The target was a thioredoxin domain-containing protein from Neoptera, or possibly one domain of it.

Target sequence: MLCSIRNCIPSVVRRISLFRQNNKRYEINNNSEFVNKVMNGTVPVIVNFHADWCDPCKILTPKLIELIEPMDKLDLAIVDVEENPELVHVFEVKAVPAVIAISNGLIVDKFIGLVNNEMIENLIQKLTNEGPIITESNDTKS

Starting minibinder sequence: SKEEIKEKIKEILKEIRKVFKELVKKYEDIMLAYLKLNERFFKIDDAKEFIEALKEFIDWVEKQDDEDAKEMKKLLEEILEIVENQ

This is the structural model for those sequences.
């Protein structure tokens, strides 16, 4: 019996695709999505509040995506302040960009305004209890 | 100590989160009260706003004829008693 290699390959590809979850970054469109994915989620979430008119947001949001999407233990939720005024009010987001970290339904940290790379990296470490994988400080194990 | 009090409140908030997950299936309006309570706990050094959020939440759950709402009220009142005895 000759099983075509192409017939066997689709099964393997499907299992690899199931292993790669694509829900690590999502946009929040209403309060219910925020509750279900962020407050009731199974992993910590970094929540990025932004707006189209916010020039610093255009640098921060892509950076957050770059850092967070490869991580299995951390999600990124993107909230447009124009589309989510009740979340803006509740979290007292008085300026953009803003970053709020939530773990097990609790706020762990909140940054309103300027957010630099060091703050983001420290926040990620705090949420995951894992230092950056790229730890130049590995040679300081003492 | 204040850190022991915060940790005690965190433990009750974990139970509140469990009850919230059931209540939000029935009452979407609970979402904002829950989110507000959580945000005000993060800045609990100003306990006045946290107490206000607790009382608003208690008032909301008292209006619901629901067993999960009764459990939520009990948990919120435990926190309120802890904070007000400061």
């Amino acid at each position: 019996m000759l099983c075509s290699i192409r017939n066997c390959i689709p099964s393997v590809v499907r299992r690899i695709s199931l292993f790669r979850q694509n829900n690590k970054r999502y946009e929040i469109n209403n309060n219910s999505e925020f509750v279900n994915k962020v407050m009731n989620g199974t992993v910590p979430v970094i929540v990025n509040f932004h707006a189209d008119w916010c020039d610093p947001c255009k640098i921060l949001t892509p950076k957050l995506i770059e850092l967070i999407e490869p991580m299995d233990k951390l999600d990124l939720a993107i909230v447009d302040v124009e589309e989510n005024p009740e979340l803006v009010h509740v979290f007292e987001v008085k300026a953009v960009p803003a970053v709020i970290a939530i773990s097990n339904g609790l706020i762990v940290d909140k940054f309103i305004g300027l957010v630099n790379n060091e703050m983001i990296e420290n926040l990620i470490q705090k949420l995951t209890n894992e230092g950056p994988i790229i730890t130049e400080s590995n040679d300081t194990k003492s | 100590s204040k850190e022991e009090i915060k940790e005690k409140i965190k433990e009750i908030l974990k139970e509140i989160r469990k009850v919230f997950k059931e209540l939000v299936k029935k009452y979407e309006d609970i979402m904002l009260a829950y989110l507000k309570l959580n945000e005000r706990f993060f800045k609990i050094d100003d306990a006045k706003e946290f107490i206000e959020a607790l009382k608003e939440f208690i008032d909301w759950v008292e209006k619901q004829d629901d067993e999960d709402a009764k459990e939520m009220k009990k948990l919120l009142e435990e926190i309120l008693e802890i904070v007000e005895n400061q």

All structures and binding effects described here were predicted by computation, and none was measured.

The first candidate changed binder Lys21 to Arg, Phe42 to Lys and Lys43 to Arg, and predicted affinity for the target was reduced. Both arginines kept the earlier contacts, Arg21 in helix 1 with target Asn40 and Arg43 in helix 2 with target Glu92. Lys42 traded the ring's packing against target Ile107, Asp109 and Lys110 for a salt bridge to Asp109, a plausible but unisolated cause of the decline. The starting sequence remained the working design.

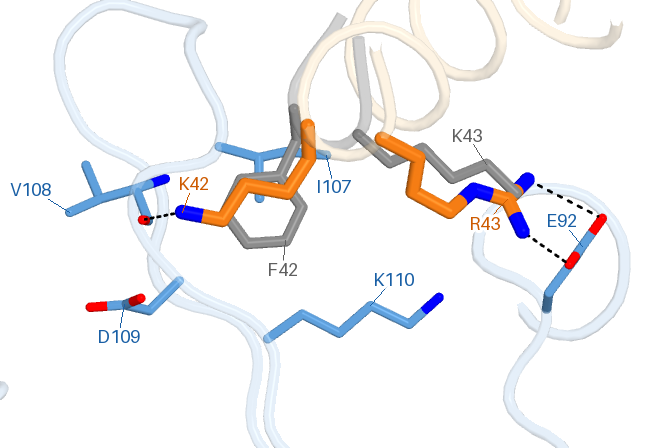
Binder Phe42 to Lys and Lys43 to Arg near target Glu92 and Ile107 through Lys110, with old side chains gray, new ones orange and target residues blue. Here and below, any dashes link polar atoms that lie close in one sampled model; the text follows the consensus of the predictions, so the two can differ.

Our model suggested that mutating binder Asn38 to Leu enhanced recognition of the target. In helix 2, Asn38 had rested against target Met39, whereas leucine only grazed target Met39, Gly105, Leu106 and Ile107. A nonpolar side chain may have suited these largely hydrophobic surroundings, although such light contacts did not fully explain the gain. This candidate became the working design.

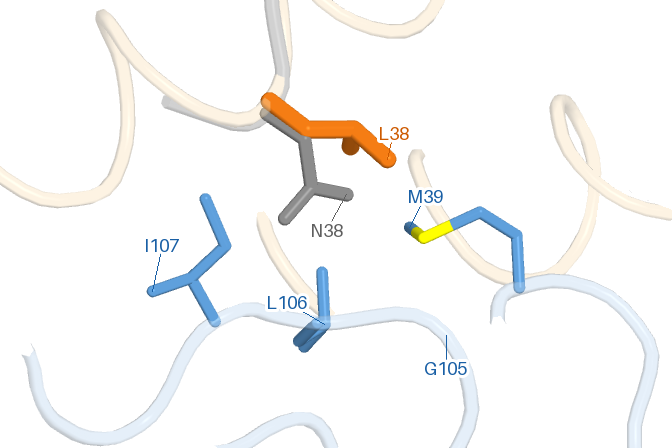
Binder Asn38 to Leu beside target Met39, Gly105, Leu106 and Ile107.

Introducing Leu35 to Phe, Glu39 to Gly and Phe42 to Tyr into binder helix 2 sharply lowered predicted affinity. Phe35 reached more of the target's hydrophobic surface, adding Val35, Leu87 and Val90, and Tyr42 gained hydrogen bonds to target Asp109 and the Lys110 backbone. Gly39, however, gave up packing against target Phe91 and a salt bridge to target Lys110. That loss, with glycine's tendency to destabilize helices, may have outweighed the additions.

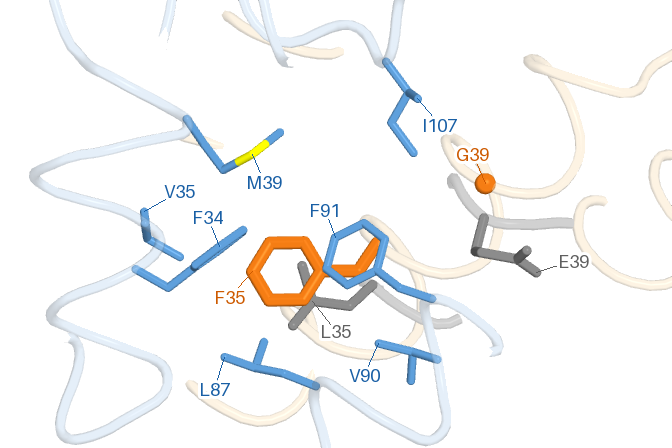
Binder Leu35 to Phe and Glu39 to Gly near target Phe34, Met39, Phe91 and Ile107.

After the binder mutations Leu13 to Ile, Met31 to Leu and Arg40 to Tyr, computed affinity was greatly reduced. Leu13 had contacted target Leu106, Met31 had covered target Asn31, Ser32 and Val35, and Arg40 had engaged target Glu92 and the Val90 backbone. The candidate could not be placed reliably on the target, so the responsible mutation was unclear.

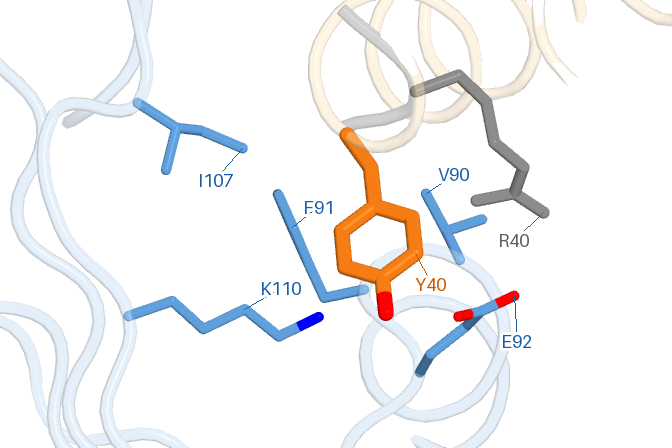
Binder Arg40 to Tyr, laid onto the earlier design's pose, near target Val90, Phe91 and Glu92.

The model indicated that changing binder Leu38 to Ala strongly hindered recognition. Alanine kept faint contact with target Gly105 and Ile107 but no longer reached target Met39 or Leu106, while binder Tyr34 regained its contact with that methionine. A methyl group probably buried less nonpolar surface and offered no polar interaction in exchange, though the penalty was large for such small contact changes.

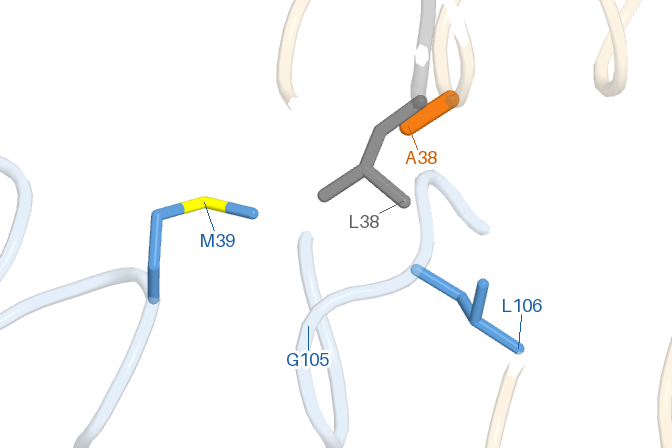
Binder Leu38 to Ala beside target Met39, Gly105 and Leu106.

Introducing Glu49 to Arg into binder helix 3 greatly lowered expected affinity. Glu49 had lain close to the similarly charged target Glu92, so a positive residue might have relieved a repulsion. Instead, no dependable bound arrangement emerged, and the contacts offered no explanation.

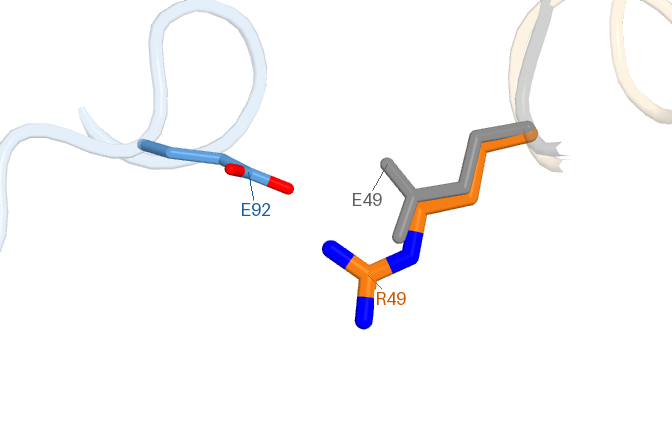
Binder Glu49 to Arg, laid onto the earlier design's pose, near target Glu92.

Predicted affinity was reduced after the binder mutations Arg17 to His, Lys21 to Ser and Arg40 to Asp. In helix 1, His17 and Ser21 both hydrogen-bonded to target Asn40. Histidine kept the bond to the target Met39 backbone but lost arginine's reach to target Gly41, Asn104 and Gly105. Asp40 replaced a salt bridge to target Glu92 with a nearby like charge. Either loss could have contributed.

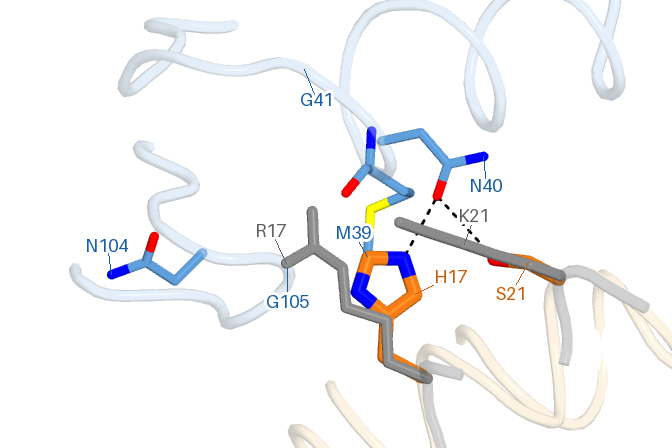
Binder Arg17 to His and Lys21 to Ser near target Met39, Asn40, Gly41 and Asn104.

According to the model, changing binder Leu13 to Val, Glu39 to Asp and Phe42 to Gly severely hindered recognition. Each mutation shortened or removed a side chain that had lain against the target strand running from Leu106 to Lys110. No reliable complex was obtained, consistent with a need to cover that strand.

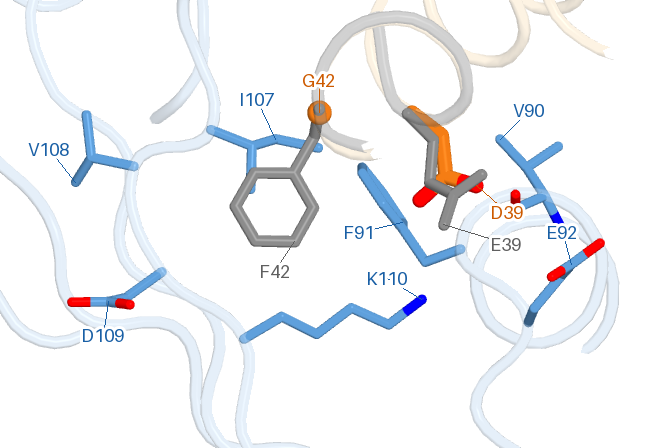
Binder Glu39 to Asp and Phe42 to Gly, laid onto the earlier design's pose, near target Phe91 and Ile107 through Lys110.

Introducing Lys14 to Leu, Met31 to Glu and Leu38 to Asn into the binder raised its predicted affinity. Lys14 in helix 1 had made no steady contact, whereas leucine met target Leu106. Glu31 in helix 2 still lay against target Ser32 and Val35 and added hydrogen bonds to the serine's side chain and backbone. The restored Asn38 again rested on target Met39. Since leucine had earlier outperformed asparagine there, the gain probably came from one or both of the other mutations. All three entered the working design.

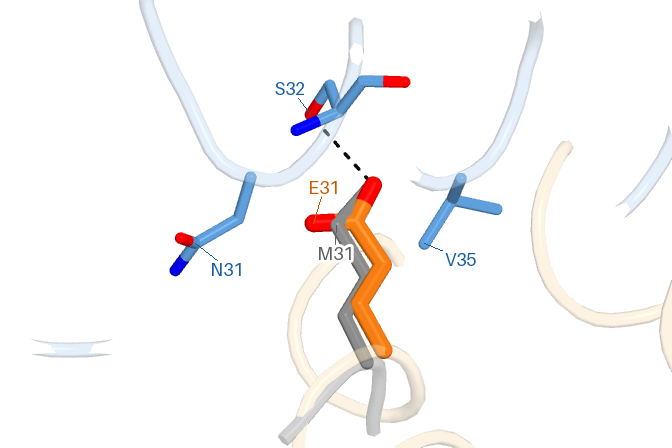
Binder Met31 to Glu beside target Asn31, Ser32 and Val35.

Modelled affinity was greatly reduced after mutation of binder Tyr34 to Arg. The tyrosine in helix 2 had leaned on target Met39, and with arginine the binder had no well-defined placement. Aromatic rings pair favorably with methionine, and a flexible, charged side chain was probably a poor substitute.

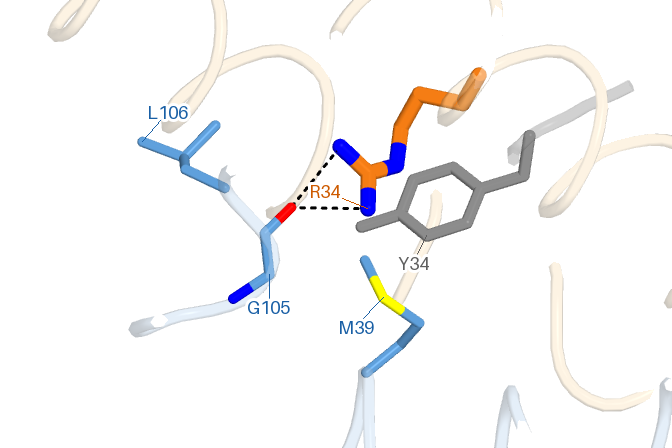
Binder Tyr34 to Arg near target Met39, Gly105 and Leu106.

Our model suggested that mutating binder Glu39 to Gln, Phe41 to Met and Phe42 to Tyr strongly hindered recognition. Glu39 and Phe42 had both engaged target Ile107 and Lys110, but the new complex was too uncertain to assign contacts. Phe41 had no steady target partner and may have supported the binder's own fold, a possibility this combination could not establish.

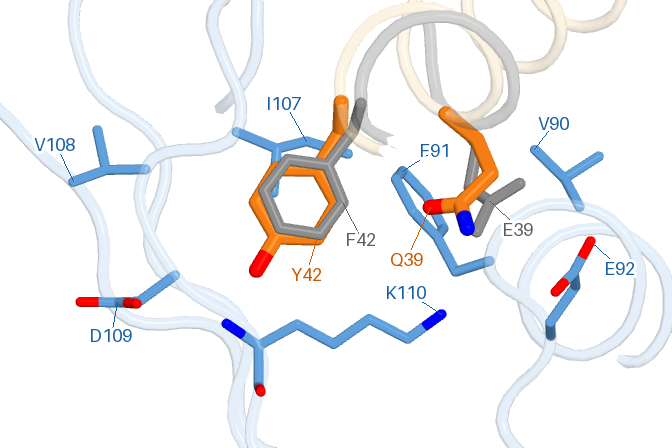
Binder Glu39 to Gln and Phe42 to Tyr near target Phe91, Ile107, Asp109 and Lys110.

Introducing Glu39 to Arg alone into the binder sharply lowered computed affinity. Arginine still lay against target Phe91 and Ile107 and formed a salt bridge with target Glu92, but it put a positive charge beside target Lys110, the glutamate's former partner. Binder Lys43 also lost its bridge to target Glu92, and binder Arg40 its bond to the target Val90 backbone. The site appeared to disfavor a long, positive side chain.

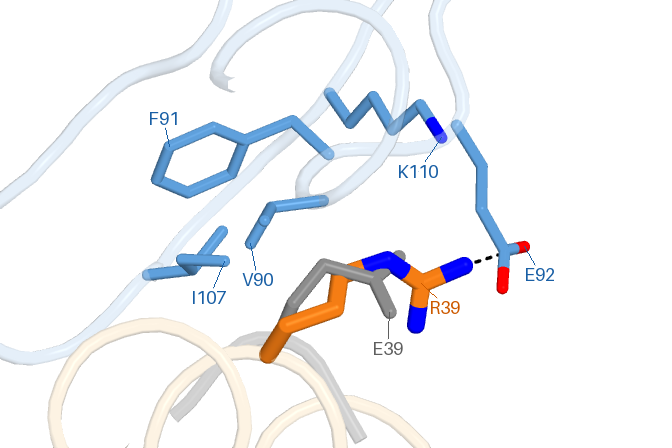
Binder Glu39 to Arg among target Val90, Phe91, Glu92, Ile107 and Lys110.

Predicted affinity was essentially unchanged after mutation of binder Arg40 to Glu. The reversal removed the salt bridge to target Glu92 and the hydrogen bond to the target Val90 backbone, leaving two acids close together. Those interactions apparently contributed little, which suggested that Asp40 had not been the main liability in the earlier combination. The working design kept Arg40.

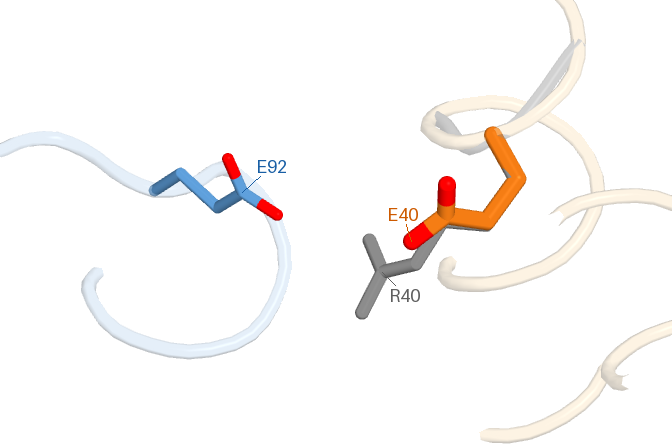
Binder Arg40 to Glu near target Glu92, with the old binder laid onto the new pose.

The model indicated that changing binder Asn38 to Ser had little effect on recognition. Serine exchanged packing against target Met39 for a hydrogen bond to the target Gly105 backbone. That bond, unavailable to an alanine side chain, may have compensated for the smaller size. Asn38 was retained.

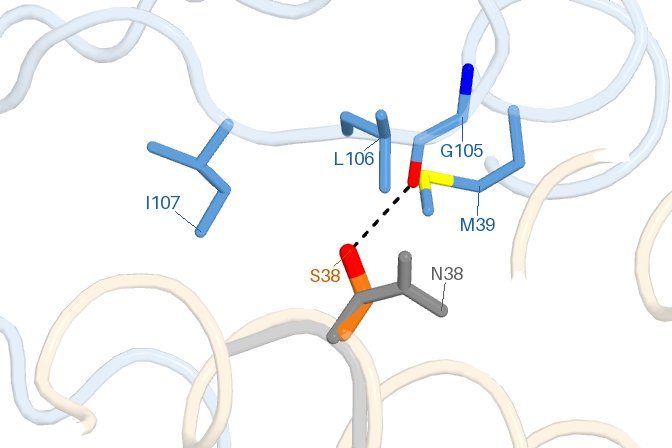
Binder Asn38 to Ser beside target Met39, Gly105, Leu106 and Ile107.

Introducing Arg17 to Asn, Glu39 to Met and Phe42 to Asn into the binder greatly lowered expected affinity. The original residues had supplied hydrogen bonds to the target backbone at Met39 and Gly41, a salt bridge to target Lys110 and aromatic cover for target Ile107. With all three altered, no trustworthy bound structure emerged, and their effects could not be separated.

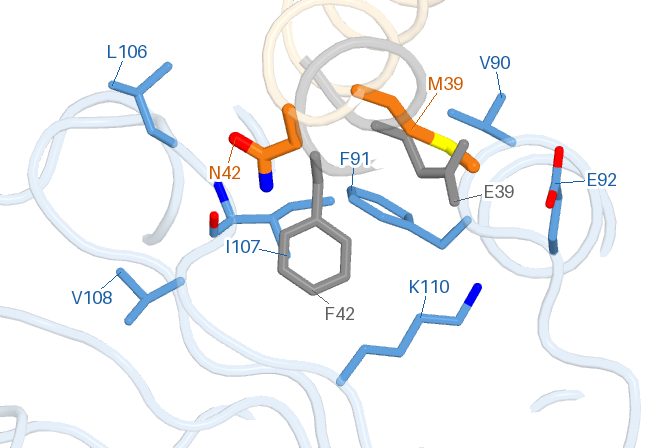
Binder Glu39 to Met and Phe42 to Asn near target Phe91, Ile107 and Lys110.

After the binder mutations Lys18 to Glu, Glu39 to Gln and Lys43 to Asn, predicted affinity was improved. Gln39 preserved the packing against target Phe91 and Ile107 and held target Lys110 through a hydrogen bond, without placing a negative charge near target Glu92. Asn43 only brushed that glutamate, giving up the lysine's salt bridge, and position 18 in helix 1 had no steady contact before or after. Relief of repulsion at position 39 was a plausible contributor, but it was not isolated. This candidate became the working design.

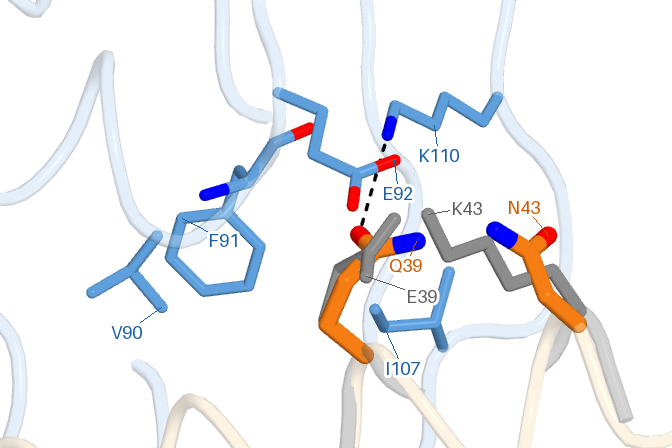
Binder Glu39 to Gln and Lys43 to Asn near target Phe91, Glu92, Ile107 and Lys110.

In the model, changing binder Tyr27 to Phe, Phe42 to Tyr and Val61 to Ala did not appreciably affect recognition. Positions 27, in a loop, and 61, in helix 3, had no steady target contacts. Tyr42 kept the ring against target Ile107, Asp109 and Lys110 and added a hydrogen bond to the Lys110 backbone, without evident benefit. The mutations were not carried forward.

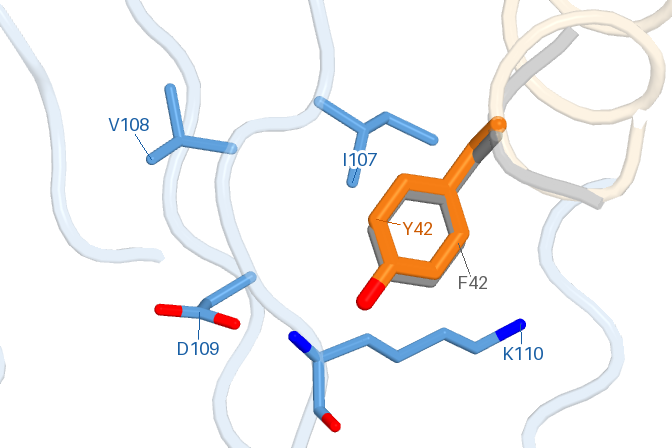
Binder Phe42 to Tyr against target Ile107, Val108, Asp109 and Lys110.

Introducing Phe42 to Tyr, Glu49 to Arg and Lys55 to Glu into the binder kept its predicted affinity about the same. Tyr42 behaved as in the preceding candidate, and position 55 in helix 3 made no steady contact. Arg49 scarcely reached target Glu92, which lost its salt bridge to binder Arg40. The tolerance of Arg49, so damaging earlier, suggested that its effect depended on the surrounding sequence. The working design was unchanged.

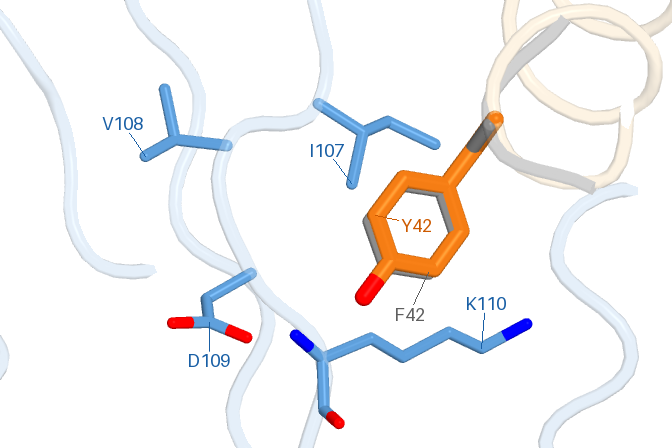
Binder Phe42 to Tyr alongside target Ile107 through Lys110.

Computed affinity was greatly reduced after the binder mutations Leu14 to His, Phe20 to Ile and Val24 to Gln, all in helix 1. Leu14 by then rested on target Asn104, and histidine contacted both that residue and target Leu106. Gln24 turned a marginal contact with target Asn40 into a hydrogen bond. Ile20, however, lost the ring's packing against target Val35 and Asn40, and binder Arg17 lost its hold on target Gly41 and Asn104. These losses may have outweighed the new contacts.

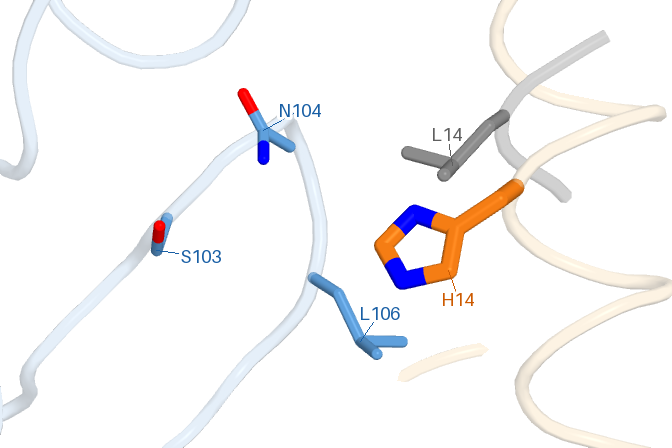
Binder Leu14 to His near target Ser103, Asn104 and Leu106.

The best design overall differed from the start by Lys14 to Leu, Lys18 to Glu, Met31 to Glu, Glu39 to Gln and Lys43 to Asn. It was predicted to bind far better than the starting design, with a confidently modelled interface.

Final binder sequence: SKEEIKEKIKEILLEIREVFKELVKKYEDIELAYLKLNQRFFNIDDAKEFIEALKEFIDWVEKQDDEDAKEMKKLLEEILEIVENQ

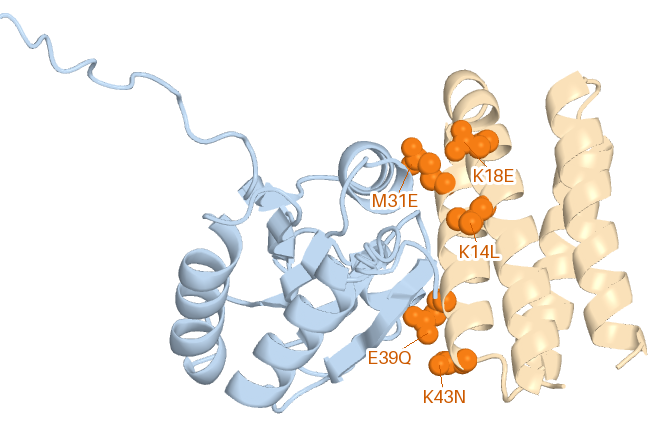
The whole final complex, with the target pale blue, the binder pale orange and side chains that differ from the start as orange spheres.

Overall, the predictions favored a binder whose first two helices covered the target's nonpolar surface with large hydrophobic side chains. Binder Phe20 lay on target Val35, Tyr34 on target Met39, Leu35 on target Phe34 and Phe91, and Leu13 and Leu14 on target Leu106 and Asn104. Position 42 suited an aromatic ring, phenylalanine or tyrosine, against the target strand at Ile107 through Lys110. Among these positions, only 34 was tested alone.

Around that surface, the predictions favored polar side chains with enough reach to both pack and hydrogen-bond: arginine at binder position 17 for the target backbone at Met39 and Gly41, glutamate at 31 for target Ser32, and neutral glutamine at 39 between the opposite charges of target Glu92 and Lys110. Binder position 38 accepted leucine, asparagine or serine, and salt bridges from positions 40 and 43 to target Glu92 appeared dispensable. The predictions disfavored arginine at 34 or 39, alanine at 38, and combinations that shortened Arg17 or removed the ring at 20 or 42, while arginine at 49 was a risk that depended on context. Added contacts did not by themselves raise predicted affinity, particularly when established packing was lost.